Student: My target is a co-chaperone DjlA N-terminal domain-containing protein from Eubacteriales, with this sequence: MFLNQLEDVNKELFLKVCIHAAWSNGVFVNEEKEMIFAYCREMSIPEDVPEYDGTINDVLSELAEKATTKEKNIIVLEILGLVKADGVYEDKEKEFMDALVTGMKVKEGVLSKLNSLLDIYATVCKELFFTLSE

The starting design is a minibinder of 74 residues: MLSELLQRYIRIAKRVVEESDSDDVAEVQFAAMERILEETPDESEDAVGMSGLLALDYVATLVRARAAERRRQQ

Predicted starting complex, target first:
Amino acid sequence: MFLNQLEDVNKELFLKVCIHAAWSNGVFVNEEKEMIFAYCREMSIPEDVPEYDGTINDVLSELAEKATTKEKNIIVLEILGLVKADGVYEDKEKEFMDALVTGMKVKEGVLSKLNSLLDIYATVCKELFFTLSE
Amino acid sequence: MLSELLQRYIRIAKRVVEESDSDDVAEVQFAAMERILEETPDESEDAVGMSGLLALDYVATLVRARAAERRRQQ
Repeated sequence: MFLNQLEDVNKELFLKVCIHAAWSNGVFVNEEKEMIFAYCREMSIPEDVPEYDGTINDVLSELAEKATTKEKNIIVLEILGLVKADGVYEDKEKEFMDALVTGMKVKEGVLSKLNSLLDIYATVCKELFFTLSE
Repeated sequence: MLSELLQRYIRIAKRVVEESDSDDVAEVQFAAMERILEETPDESEDAVGMSGLLALDYVATLVRARAAERRRQQ
């Protein structure tokens, strides 16, 4: 939704964070490739699956230096949404998100606020769909 | 690797986009959500949760890309 606002250098860095968040084993089925390609389309960059190299700290450090506050918050929002959609948001996922916001030097409280807003948004969407189905 | 449920939602969503000729993002999104609820009735809470929302974002991207391609071919 907001990924088209990223500067070009940060778009590829975002994809590497996605892979670390959800695809760390480096093996992709067709549906997973389709999701990565959809991110590329939203960002208006060539559809490609970046190679996984297993190193995240350099990516986060580069984002900390190059991304604006708005871009950092967009990346947190998108990765949080992916992590919450992929499974249960528990200790390991929270640790990953904490490391992400620390490495990118995101302002304290932003992650907690975005998490609360995503839960509210999902609840509103659920109520709308069920009400329309009455 | 993504969960099996999310993979299934993406598969259903892609099929709905392919069946639809509409360039109206909201129309195709509603059709996709209805199909997801119909085909996964035991997971209906997950369909309208974060997994379902991600699938709807995927639909929006596909419909927008198709609409842009159609305009370019004129």

How does it sit on the target?

Tutor: Every structure and outcome here is computed, so treat the effects on binding as a model's plausible guesses, not measurements. The binder's opening loop lies against target A22, W23, E32 and D86. Its first helix runs past target E31, E34 and M35, and its second touches target F129. Its third helix lays M50, L53 and L54 on a largely nonpolar surface that includes target L82, A85, L118 and Y121, then reaches target A38 with Y58 and T61.

Student: What does S to N at position 3 of the binder do?

Tutor: It is predicted to diminish binding. S3, in the opening loop, has a backbone hydrogen bond with target D86. Asparagine rests against target A85 and D86 without that bond, and binder M50 loses touch with target G81. New backbone bonds nearby apparently fail to compensate. The starting design remains the incumbent, our best so far.

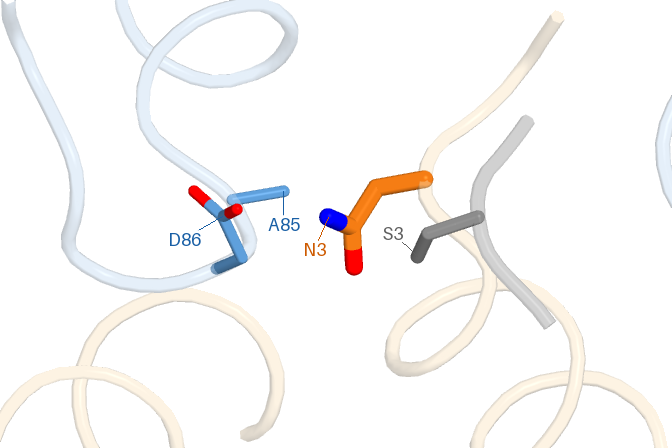
S to N at position 3 beside target A85 and D86, with the old side chain gray, the new one orange and target residues blue. These views use one predicted model apiece and draw its polar contacts as dashes; some don't hold up in repeat predictions, and the text doesn't count them.

Student: And Y to N at position 58?

Tutor: Computed binding goes down sharply. Y58, on the third helix, lies against target E34 and A38, and with asparagine the model cannot place the binder reliably. A short amide probably cannot cover the surface that the ring does.

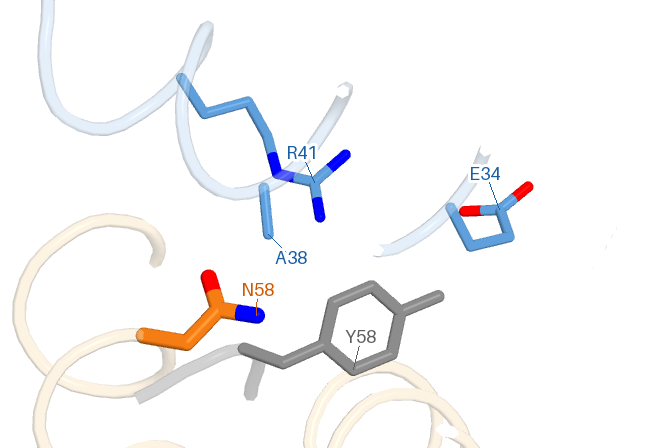
Y to N at position 58, with target E34, A38 and R41.

Student: What about E to K at position 34 of the binder?

Tutor: Predicted binding is essentially unchanged, so the incumbent stays. Neither side chain makes a lasting target contact from this spot on the second helix, which may be why reversing the charge matters so little.

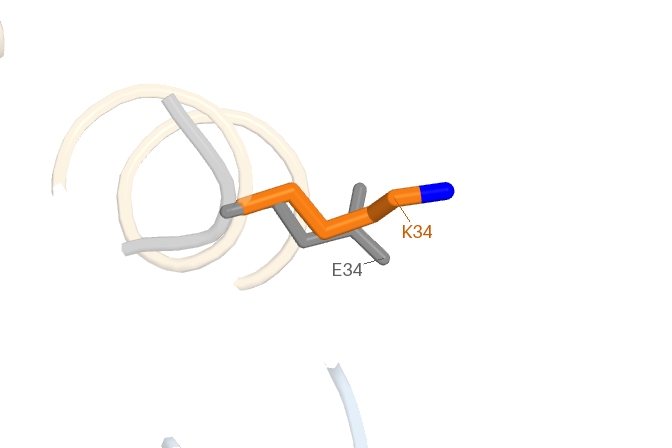
E to K at position 34, with no target residue close enough to draw.

Student: How does M to E at position 50 fare?

Tutor: That variant is a poorer predicted binder. Methionine nestles among target G81, K84, A85 and L118. Glutamate gives up those contacts and sits near target D119, so the likely costs are lost nonpolar packing and repulsion between like charges.

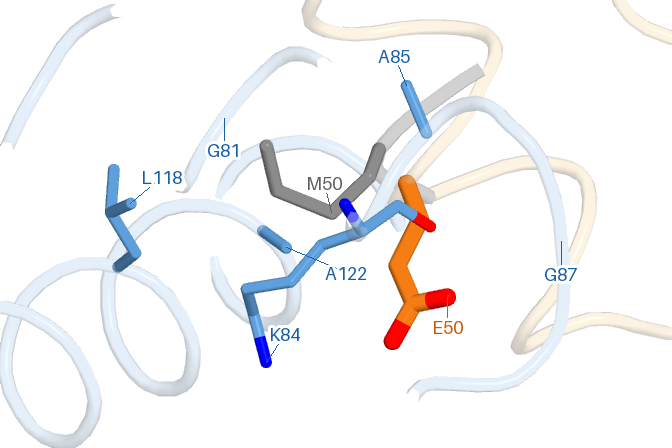
M to E at position 50, with target G81, K84, A85 and L118.

Student: Suppose we combine A to G at position 13, E to I at position 45 and G to F at position 49.

Tutor: Together they are predicted to boost binding, and this variant becomes the incumbent. G49 only grazes target A122, whereas phenylalanine reaches target C125, K126, F129 and F130. I45 trades a salt bridge with target K126 for packing against K126 and F130, while binder D46 takes up the charge pairing. Position 13 has no lasting contact either way. Covering this aromatic patch plausibly helps, but no single mutation can take the credit.

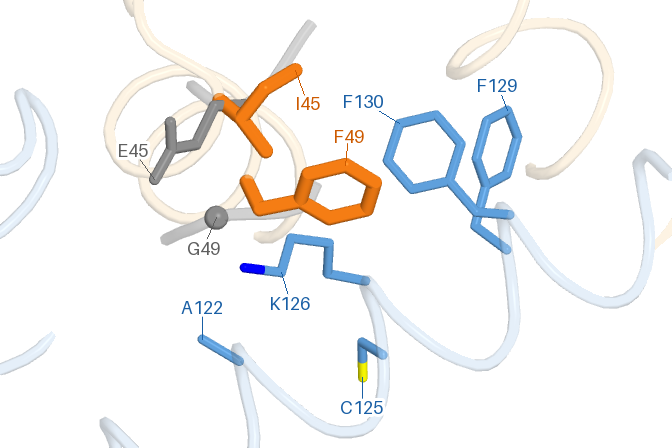
G to F at position 49 and E to I at position 45, with target C125, K126, F129 and F130.

Student: What about L to W at position 6, E to D at position 34 and L to F at position 54?

Tutor: This is expected to be a much weaker binder, with no dependable placement. In the incumbent, L6 skims target L82 and A85, L54 presses against both, and binder E34 now touches target F129. Larger rings may crowd the surface around target L82, though the three effects cannot be separated.

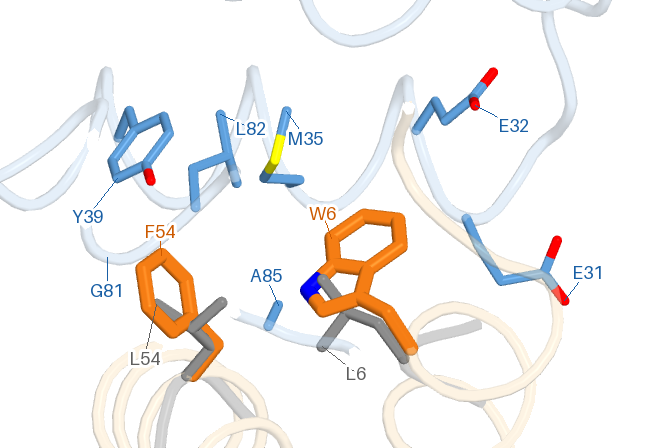
L to F at position 54 and L to W at position 6, with target M35, L82 and A85.

Student: And F to I at position 30?

Tutor: Computed binding goes down. F30, on the second helix, leans on target F129 and L132. Isoleucine is also nonpolar but keeps neither contact, although that alone need not be the cause.

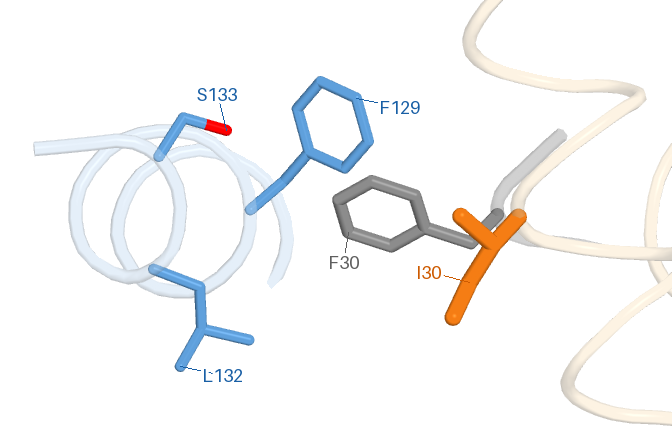
F to I at position 30, with target F129, L132 and S133.

Student: How about M to I at position 1, I to R at position 10 and F to V at position 49?

Tutor: The combination is predicted to diminish binding greatly, and the binder's position becomes uncertain. In the incumbent, binder M1 makes backbone bonds with target A22 and W23, I10 touches target E31 and M35, and F49 covers the aromatic patch. Valine offers less surface and arginine brings charge to a packing position, so either could contribute.

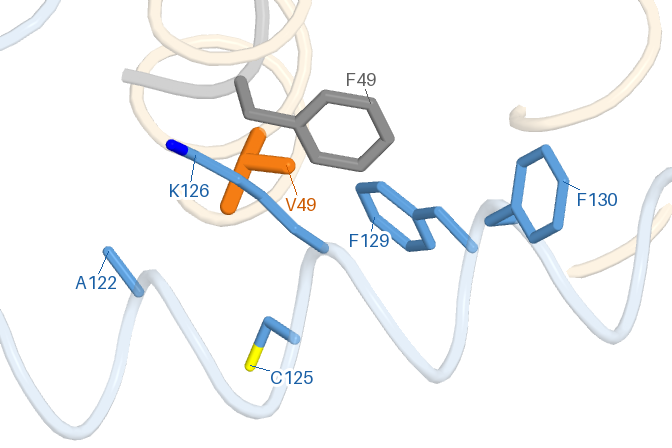
F to V at position 49, with target C125, K126, F129 and F130.

Student: What happens with F to S at position 30?

Tutor: That is a better predicted binder, and the new incumbent. Serine loses the contacts with target F129 and L132 just as isoleucine does, so the contacts do not explain the opposite outcomes. They do suggest that the ring is dispensable here.

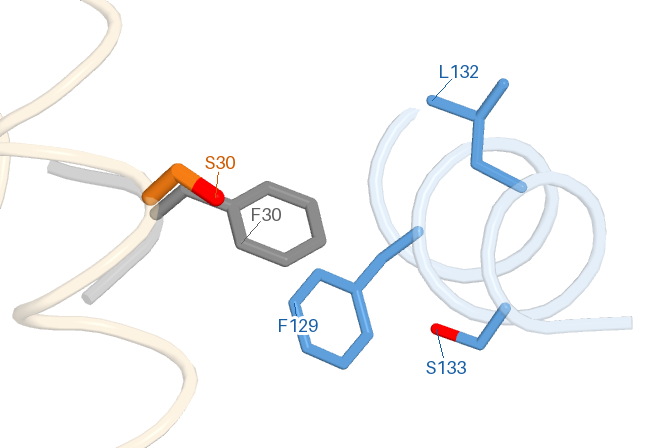
F to S at position 30, with target F129, L132 and S133.

Student: And I to Q at position 10?

Tutor: Computed binding falls steeply, and the model finds no convincing arrangement. I10 sits on the first helix against target E31 and M35. A polar amide probably replaces that nonpolar contact badly, which also fits the earlier variant carrying arginine here.

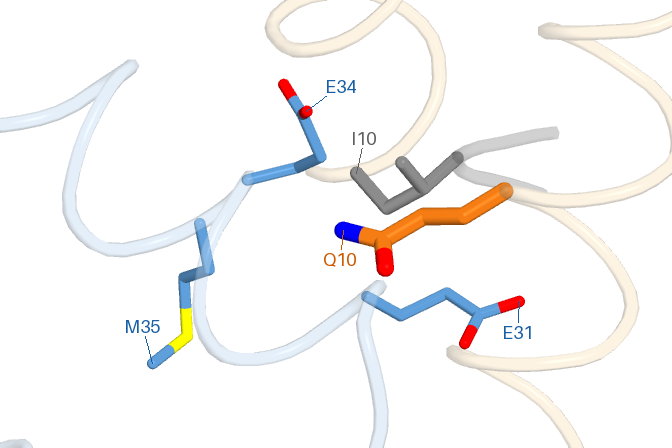
I to Q at position 10, with target E31, E34 and M35.

Student: What about L to I at position 6?

Tutor: It is a far poorer predicted binder, again without a reliable placement. L6 only brushes target L82 and A85, so its contacts hardly explain this. Since the variant with tryptophan here also suffers, leucine's exact shape may matter, perhaps within the binder itself.

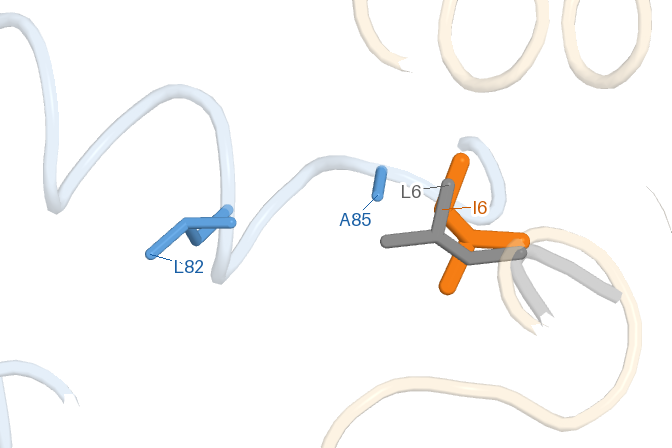
L to I at position 6, with target L82 and A85.

Student: How does D to R at position 57 fare?

Tutor: It is predicted to boost binding, and it joins the incumbent. Aspartate scarcely reaches target M1, while arginine forms salt bridges with target E42 and E78. A long, positive side chain seems well matched to this acidic spot. Binder L54 also gains contact with target M35 and L82, and binder L5 with target D86.

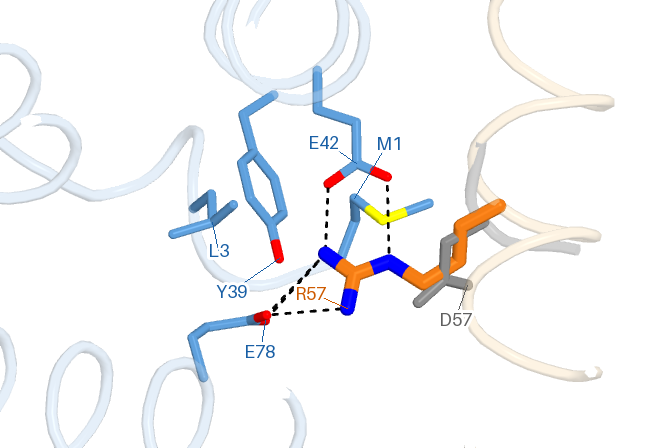
D to R at position 57, with target Y39, E42 and E78.

Student: Suppose we make S to L at position 51, Y to R at position 58 and T to L at position 61.

Tutor: Computed binding goes down heavily, and no placement is trustworthy. In the incumbent, S51 hydrogen-bonds to the backbone of target A85, Y58 to target E34, and T61 to target R41. All three mutations remove a hydroxyl group, and Y58's ring goes too. Those losses may add up, but their shares are unknown.

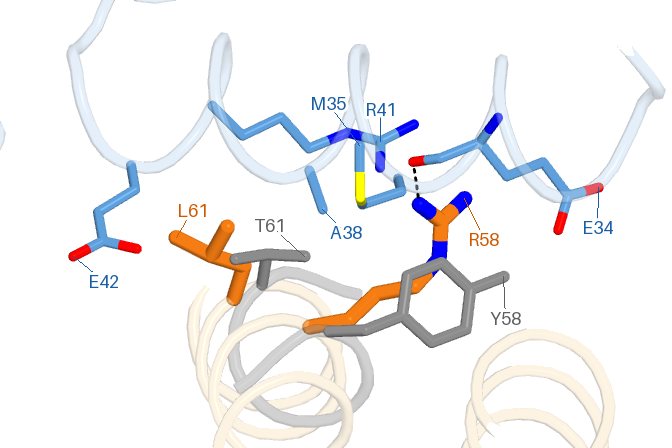
Y to R at position 58 and T to L at position 61, with target E34, A38, R41 and E42.

Student: And L to Y at position 2, V to Y at position 48 and R to N at position 57?

Tutor: That variant is expected to be a much weaker binder. L2 tucks against target W23 and E32 and makes backbone bonds, while tyrosine merely rests on target A22. Position 48 goes from marginal contact to nothing lasting. N57 hydrogen-bonds to target E42 but cannot form salt bridges. The changes at 2 and 57 are both plausible causes.

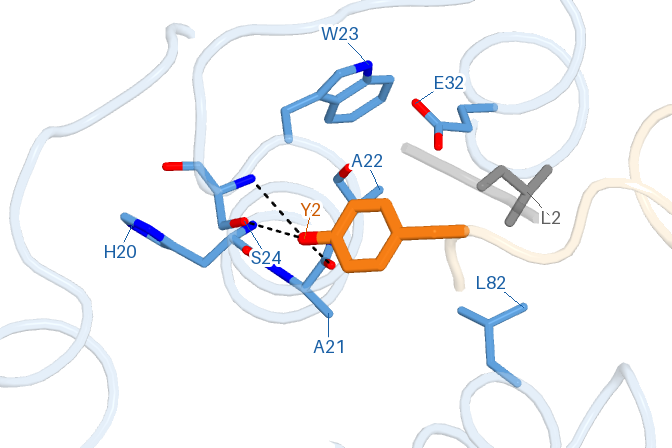
L to Y at position 2, with target A22, W23 and E32.

Student: What does R to E at position 64 do?

Tutor: Computed binding stays about level, and the incumbent is kept. Neither residue holds a target contact from this part of the third helix. Binder L5 and A47 lose their contacts with target D86 and G87, seemingly at little cost.

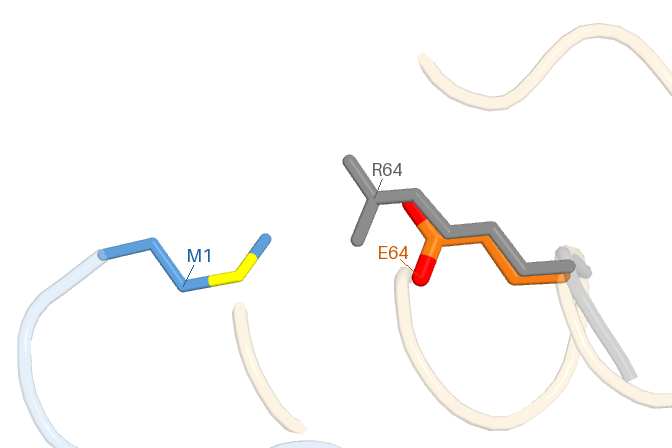
R to E at position 64, with target M1.

Student: What about M to G at position 1, I to T at position 45 and R to S at position 57?

Tutor: These are predicted to diminish binding greatly. Glycine keeps the backbone bond to target A22 but loses methionine's contact with target E32. T45 still touches target F130. Serine barely reaches target E42, so the salt bridges vanish. That is a likely contributor, though it is not isolated here.

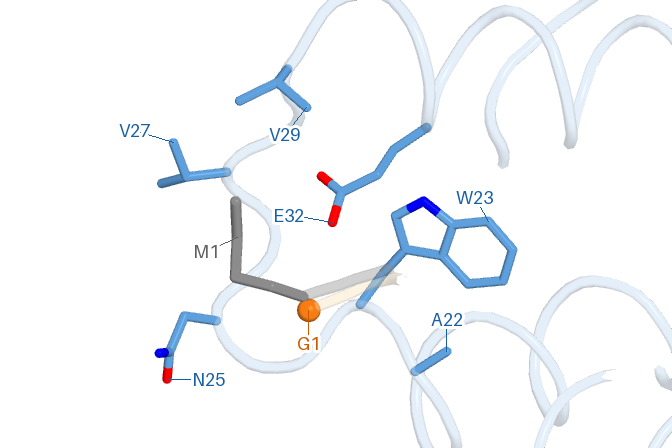
M to G at position 1, with target A22, W23 and E32.

Student: And L to D at position 54?

Tutor: It makes a far poorer predicted binder. Leucine fits against target M35 and L82, whereas aspartate only skims target M35, G81 and A85, and binder M50 loses target L118. A short, charged group is probably costly in such a greasy site.

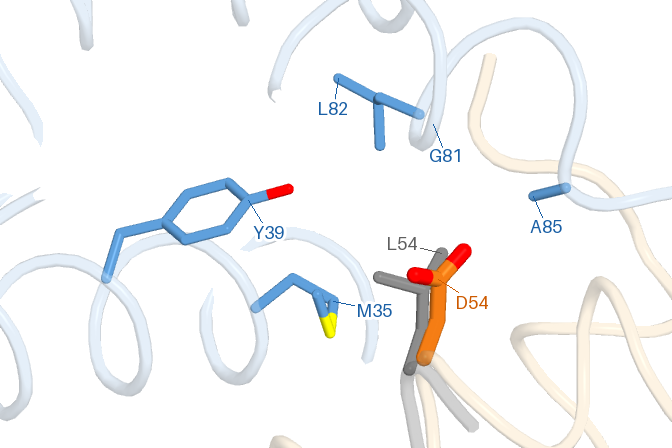
L to D at position 54, with target M35, L82 and A85.

Student: Which design comes out best overall?

Tutor: The incumbent, which carries A to G at position 13, F to S at 30, E to I at 45, G to F at 49 and D to R at 57. It is expected to be a much stronger binder than the start, and its interface is modelled with confidence.

Its sequence is: MLSELLQRYIRIGKRVVEESDSDDVAEVQSAAMERILEETPDESIDAVFMSGLLALRYVATLVRARAAERRRQQ

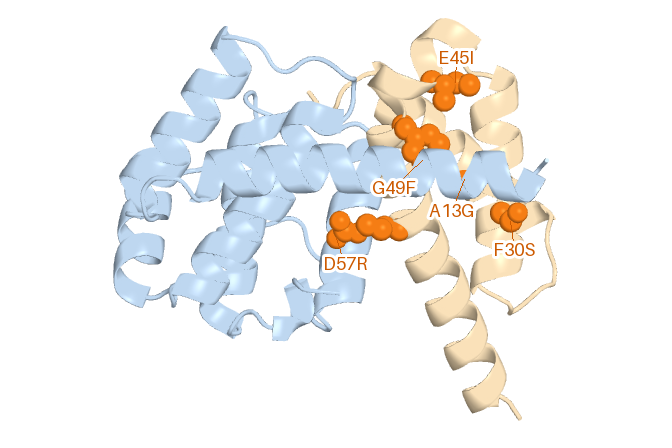
The final complex, with the target pale blue, the binder pale orange and side chains that differ from the start as orange spheres.

Student: So what does this target want from a binder?

Tutor: The predictions favor a third helix with nonpolar M50 and L54 against target A85, L118, M35 and L82, a positive R57 for target E42 and E78, and Y58's ring over target E34 and A38. They favor I10 against target E31, leucine at binder position 6 and, for unclear reasons, serine at 30. In the opening loop, serine does better than asparagine at 3. With evidence only from combined mutations, they also support I45 and F49 near target K126 and F130, L2 by target W23, and hydroxyl groups at 51 and 61.

Binder positions 34 and 64 tolerate a charge reversal in the designs where it appears. The predictions argue against acids at 50 or 54, polar residues at 10, shrinking 57 or 58, and assuming that one nonpolar side chain can stand in for another.